An arginine stood at one end of this site on FlgN from Nesterenkonia, lying against a tyrosine of the starting binder and forming a salt bridge with the aspartate next to it. The binder was a three-helix miniprotein of 66 residues. All the complexes here were modelled, so every binding outcome is a prediction and not a measurement.

Target: MSANALSTRLWRERELLDLLQFKLEEQQLLLLSGKSQWIDHATREIESVVDKLQGASLSRAVESAHLASSLGLAGDVTLTQLAAAVEDPAWREVLEQHLRALRDSASTITALRDTNSSYLRAAQRAAQESLAALDPAGSASSTDTGPRLIDTDL

Starting binder: MSKKFSKSEEKVIKEIKKAIEELKKYPDSGRFLKVLEAYLEALESKNGGGSNIYDVLIEFIKLTAD

Each mutant was made from, and compared with, the best design so far, called the incumbent. Changes always refer to binder residues.

## Mutant 1: F60I

F60, in the binder's third helix, rested on target S57, L58 and A61. The predicted outcome of F60I for target engagement was a loss. No reliable pose emerged, perhaps because isoleucine could not cover the same surface as the flat ring.

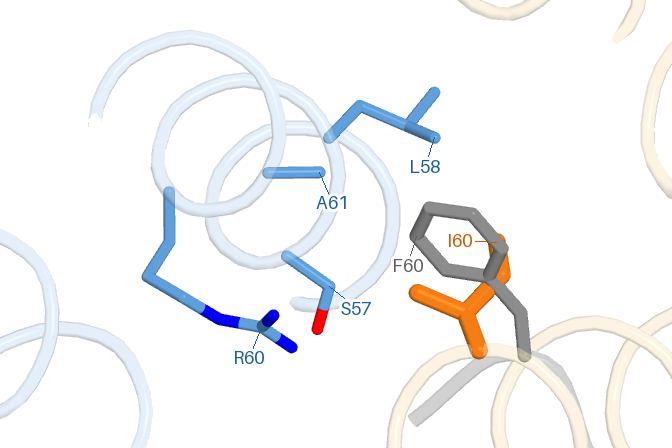
F60I by target S57, L58, R60 and A61, with the old side chain gray, the new one orange and target residues blue. Each close-up shows one of several predicted models, with close polar atoms joined by dashes; the discussion ignores those that don't recur across predictions.

## Mutant 2: S29A+I61G

Loop residue S29 grazed target G75 and D76, while I61 in the third helix packed against target L53. This variant was predicted to perform worse than the incumbent. A29 settled on G75, but G61 only brushed target R60, and the binder's tail lost contacts with target A106 and T78. Removing the hydrophobic side chain was the likelier cause, though neither change was tested alone.

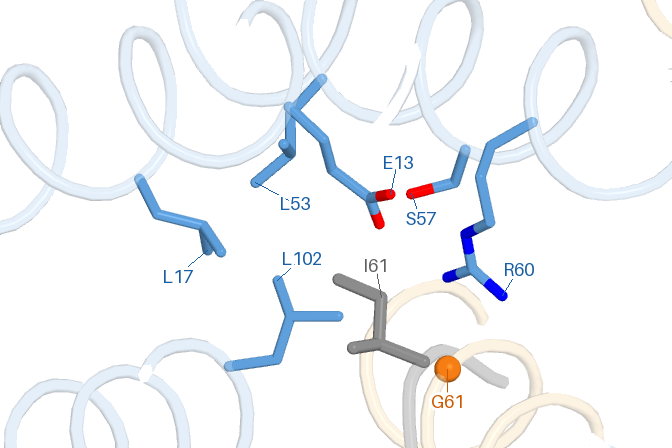
I61G near target L53, S57 and R60.

## Mutant 3: N52T+K62E

N52, in the loop before the third helix, had no steady contact, and K62 lay against target A106. With both changes, the modelled binder became neither tighter nor weaker. T52 stayed clear and E62 still touched A106, suggesting that this contact depended little on charge.

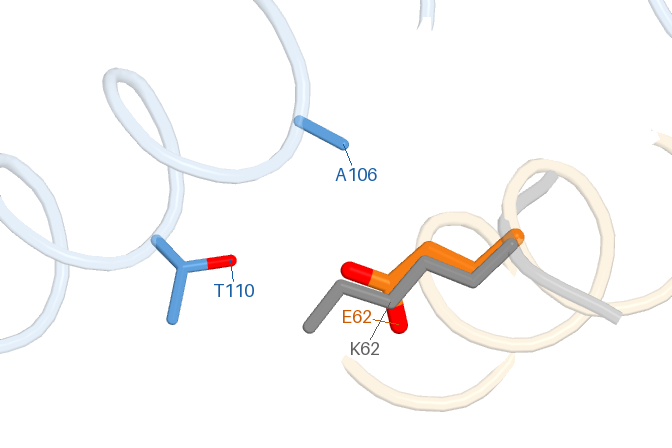
K62E beside target A106 and T110.

## Mutant 4: I61D

This change replaced the isoleucine on target L53 with aspartate. The computed outcome was a large loss, with no dependable pose. Burying a carboxylate against leucine is costly, which probably explains it and fits the earlier result with glycine.

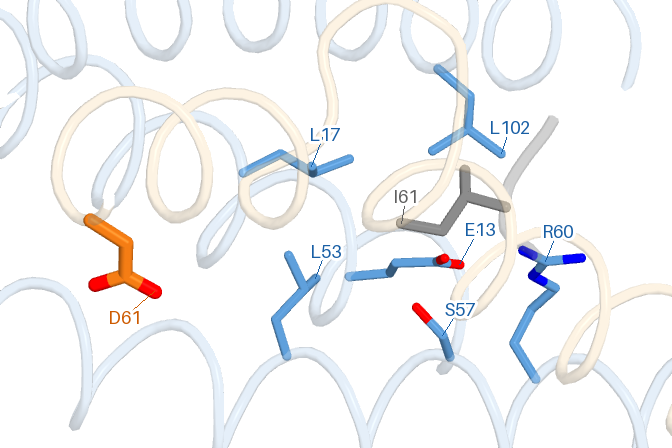
I61D laid onto the earlier pose, near target L17, L53 and L102.

## Mutant 5: Y54H+F60G

Binder Y54, early in the third helix, touched target L24, V50, I109 and R113, and F60 covered target S57, L58 and A61. The variant was predicted to perform far worse than the incumbent. The model found no convincing pose. Histidine is smaller than tyrosine, and glycine both removes a ring and destabilizes helices, so either could have contributed.

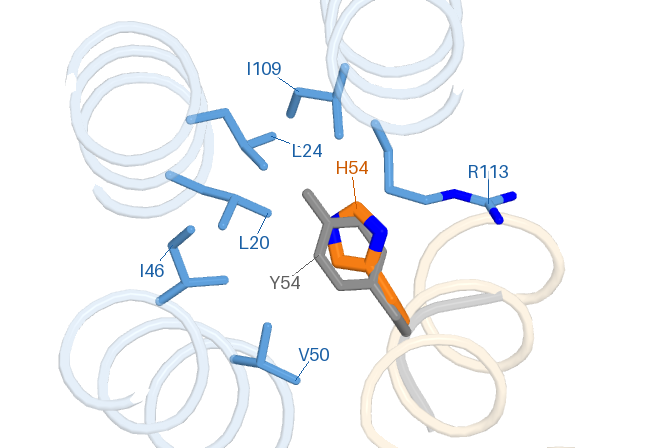
Y54H among target L24, V50, I109 and R113.

## Mutant 6: K11A

K11, in the first helix, made only glancing contact with target D51. With alanine there, predicted binding became neither tighter nor weaker. The contact disappeared, so the lysine had apparently contributed little.

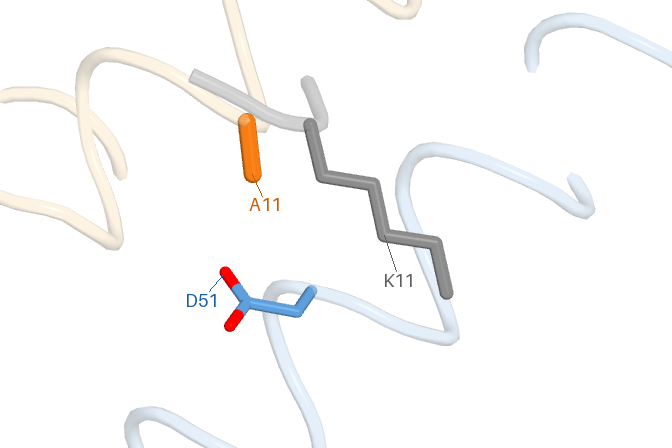
K11A near target D51.

## Mutant 7: V12L+E15M

In the first helix, V12 packed on target Q54, and E15 skimmed target D51, Q54, G55 and L58. The predicted effect on engagement was nil. L12 kept the Q54 contact and M15 reached G55, but extra hydrophobic bulk seemed to earn nothing on this largely polar stretch.

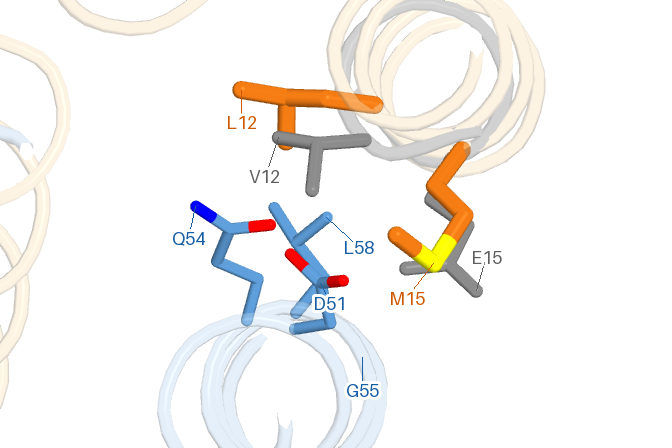
V12L+E15M facing target D51, Q54, G55 and L58.

## Mutant 8: V12S

Here the valine against target Q54 became serine. The variant was predicted to perform far better than the incumbent and replaced it. S12 hydrogen-bonded to Q54 through both side chain and backbone. Binder S8 gained a hydrogen bond to target D51, and binder I16 and I58 packed on target Q54 and I109 respectively, although F60 lost target L58. A small hydroxyl probably suited the glutamine's amide better than valine or leucine, and may have let the helix sit closer.

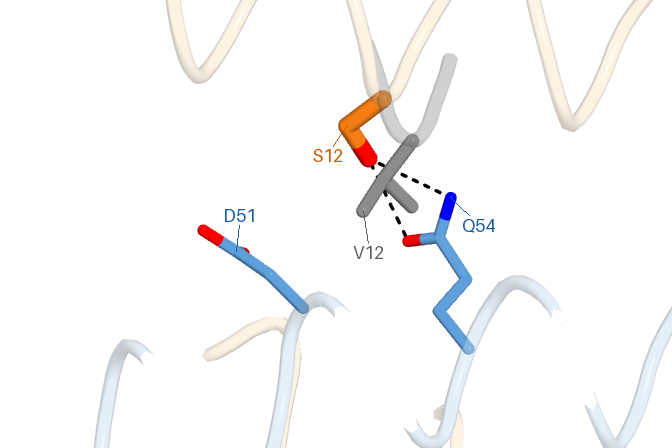
V12S beside target D51 and Q54.

## Mutant 9: A65I

A65, at the end of the third helix, touched target L102 and made a backbone hydrogen bond to target T80. Once A65I was introduced, the modelled binder became tighter, and this became the incumbent. I65 packed on target L79, L102 and R103 while still bonding to T80, apparently filling hydrophobic space that alanine had left open. Elsewhere, binder F60 regained target L58, while binder I58 lost target I109.

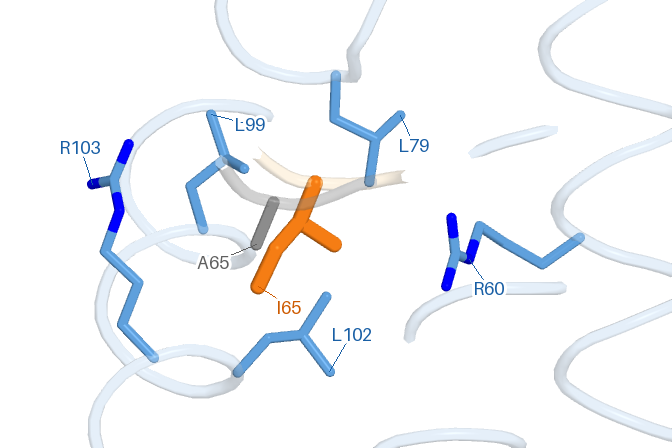
A65I among target L79, L99, L102 and R103.

## Mutant 10: S51R

S51, in the loop before the third helix, just reached target R113. The computed outcome was no change in engagement. R51 found no lasting partner, so its charge probably stayed in solvent.

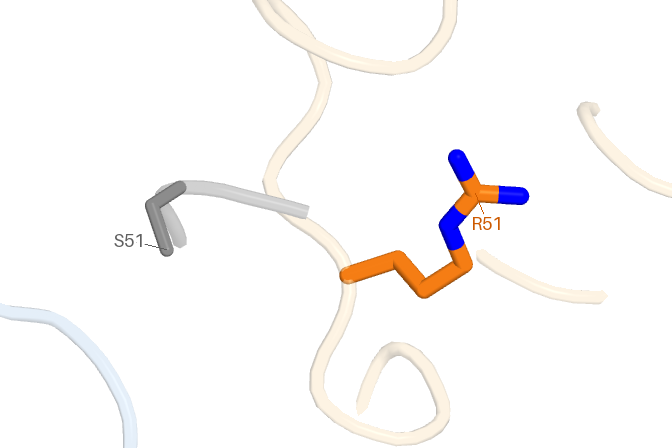
S51R, with the old binder laid onto the new pose and no target residue close enough to draw.

## Mutant 11: Y54F

In the incumbent, binder Y54 packed on target V50 and R113. The phenylalanine variant performed on par with it in the prediction. F54 also reached target L20, L24, I46 and I109, yet this wider contact brought no advantage. The hydroxyl looked dispensable.

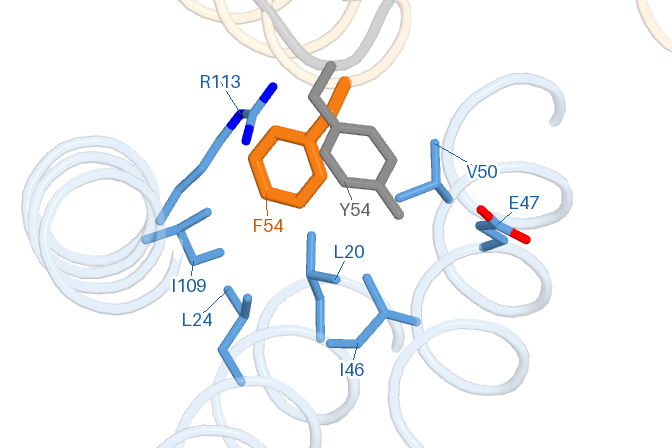
Y54F among target L20, L24, I46, V50, I109 and R113.

## Mutant 12: D28G+Y39W

Loop residue D28 touched target A74 and bonded to target D76 backbone to backbone. Y39, in the second helix, packed on and hydrogen-bonded to target Q54. Together the changes made a tighter predicted binder, the new incumbent. G28 made backbone bonds to both G75 and D76 of the target, while W39 kept the packing without the hydrogen bond. Glycine may have eased the loop's fit and removed a negative charge near D76, or the larger ring may have packed better; the two were never separated.

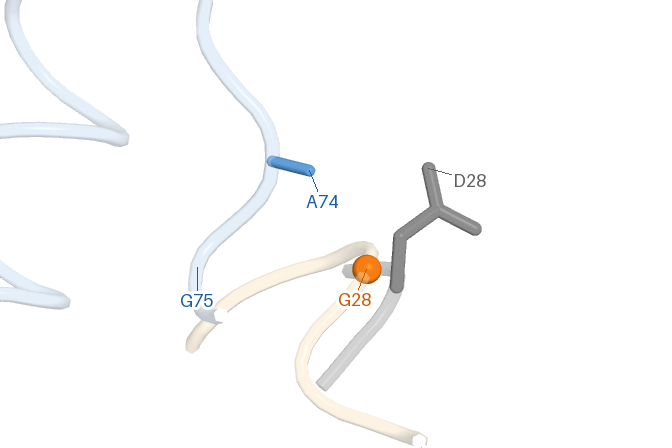
D28G beside target A74 and G75.

## Mutant 13: D66N

The binder's last residue, D66, hydrogen-bonded to target T80 and formed a salt bridge with target R103. Predicted engagement was unchanged by D66N. N66 merely brushed target T78, and binder I65 lost its hold on target L79 and T80. New contacts, including a salt bridge from binder R31 to target D76, may have compensated.

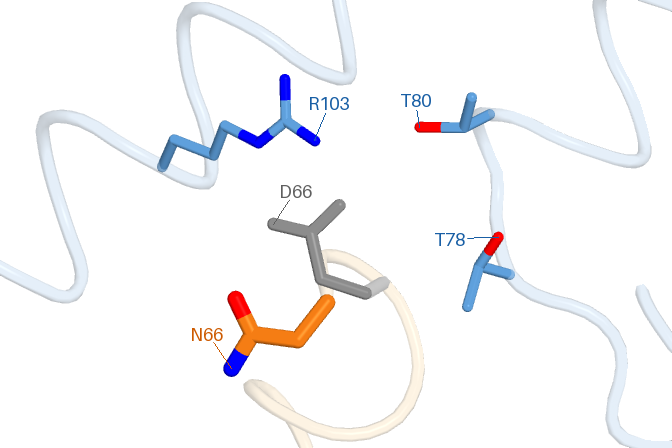
D66N near target T78, T80 and R103.

## Mutant 14: L23N+S29A

L23, in the first helix, packed on target V62, and S29 lightly touched the target's G75 and D76. The variant was computed to perform far worse than the incumbent. N23 had no stable contact, and A29 only grazed D76. Binder E22 also lost V62, and binder S12 and E15 each lost a hydrogen bond to target Q54. The polar asparagine plausibly unseated the first helix, but S29A, also present in an earlier loss, could not be cleared.

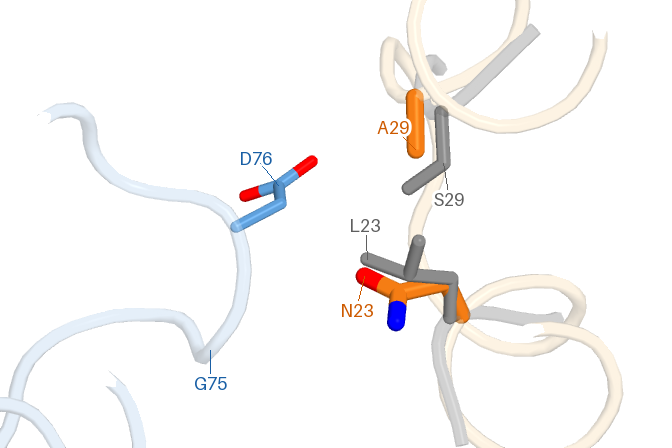
L23N+S29A, with the old binder laid onto the new pose, shown with target G75 and D76.

## Mutant 15: D55N

D55, in the third helix, formed the salt bridge with target R113. With D55N, the binder was predicted to be neither tighter nor weaker. N55 hydrogen-bonded to the same arginine, so a neutral partner seemed sufficient.

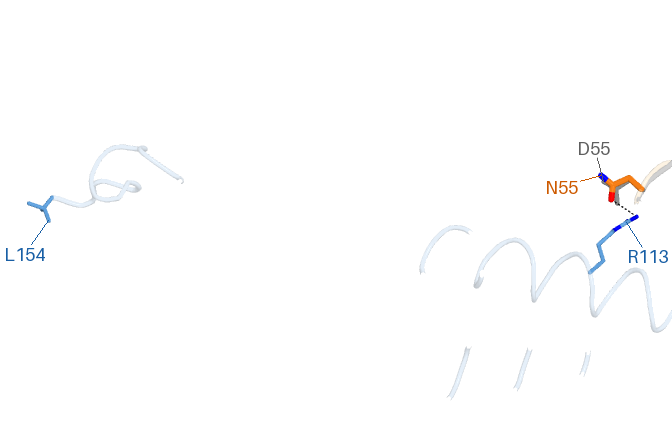
D55N near target R113 and L154.

## Mutant 16: Y54L+D66Q

Binder Y54 now touched target L20, L24, V50, I109 and R113 and hydrogen-bonded to the I109 backbone, while D66 engaged target T80 and R103. The modelled outcome was no change. L54 retained only V50 and R113, Q66 made a backbone hydrogen bond to R103, and binder I61 lost target L53 and S57. Binder R31 gained a salt bridge to target D76, but the contacts did not fully explain why so much was tolerated.

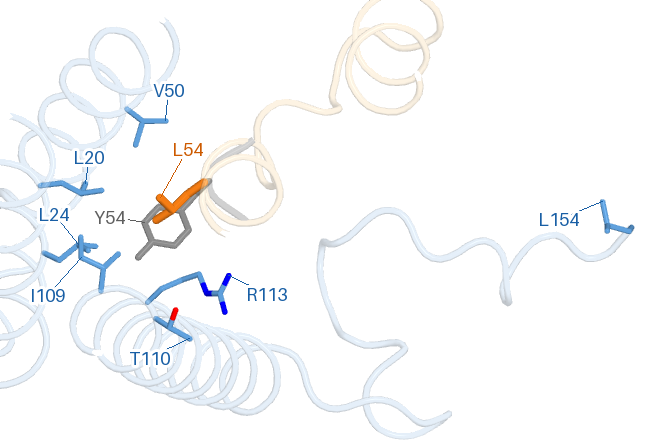
Y54L near target L20, L24, V50, I109 and R113.

## Mutant 17: Y26M+D55Q

Y26, just after the first helix, lay across target A65, H66 and S69 and hydrogen-bonded to H66; D55 paired with target R113. This variant's predicted performance matched the incumbent's. M26 covered the same residues without the hydrogen bond, and Q55 packed on and hydrogen-bonded to R113. Coverage probably mattered more at binder position 26 than the hydroxyl did.

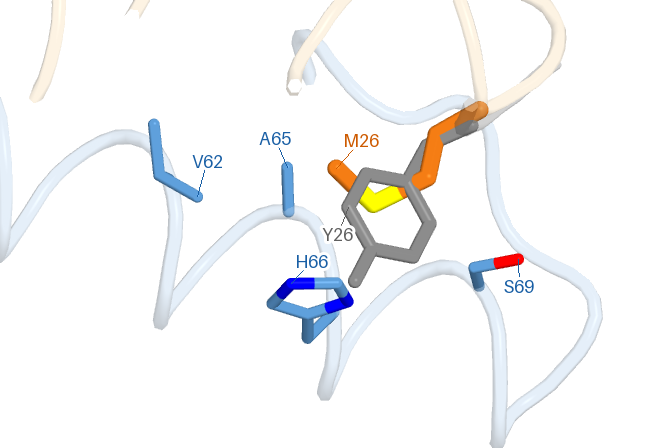
Y26M against target V62, A65, H66 and S69.

## Mutant 18: L57E+K62L

In the third helix, L57 packed on target L53 and Q54, while K62 touched target A106 and hydrogen-bonded to target T110. Once both changes were in, expected binding was neither stronger nor weaker. E57 kept the packing and added a hydrogen bond to target S57, and L62 kept only A106. Glutamate's methylenes may have stood in for leucine while its tip found a polar partner.

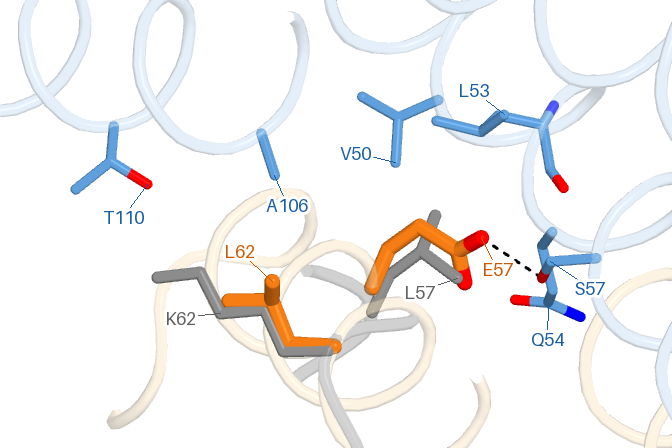
L57E+K62L near target L53, Q54, S57, A106 and T110.

## What the predictions favor

The best design was mutant 12, carrying V12S+D28G+Y39W+A65I. It had a confidently modelled interface and was predicted to bind far better than the start.

Final binder: MSKKFSKSEEKSIKEIKKAIEELKKYPGSGRFLKVLEAWLEALESKNGGGSNIYDVLIEFIKLTID

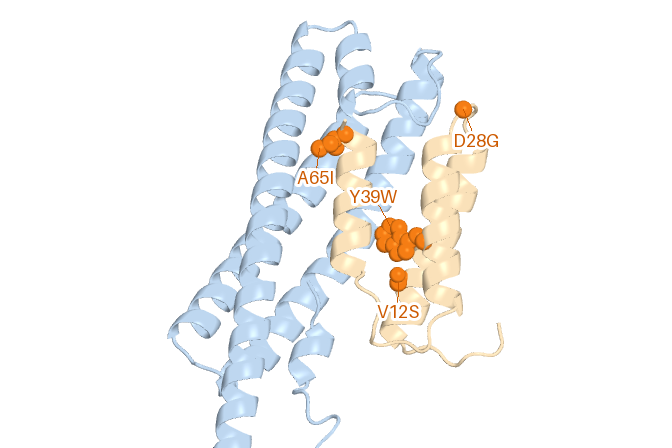
The final complex, with the target pale blue, the binder pale orange and side chains that differ from the start as orange spheres.

The predictions favored a small hydrogen-bonding residue at binder position 12, facing target Q54, and a substantial hydrophobic one at 65, against target L79, L102 and R103. They also favored keeping binder F60 over target L58 and A61, and binder I61 on target L53. On evidence from paired changes only, they supported leucine at binder position 23 against target V62, and glycine at 28, bonding to the target's G75–D76 backbone, together with tryptophan at 39 on target Q54.

Other positions were more forgiving. Binder position 54 accepted tyrosine, phenylalanine or leucine, position 26 accepted methionine, and neutral amides could replace the aspartates facing target R113 and R103. The changes to avoid were a charge at binder position 61, a smaller side chain at 60, and probably glycine at 61 or a polar residue at 23.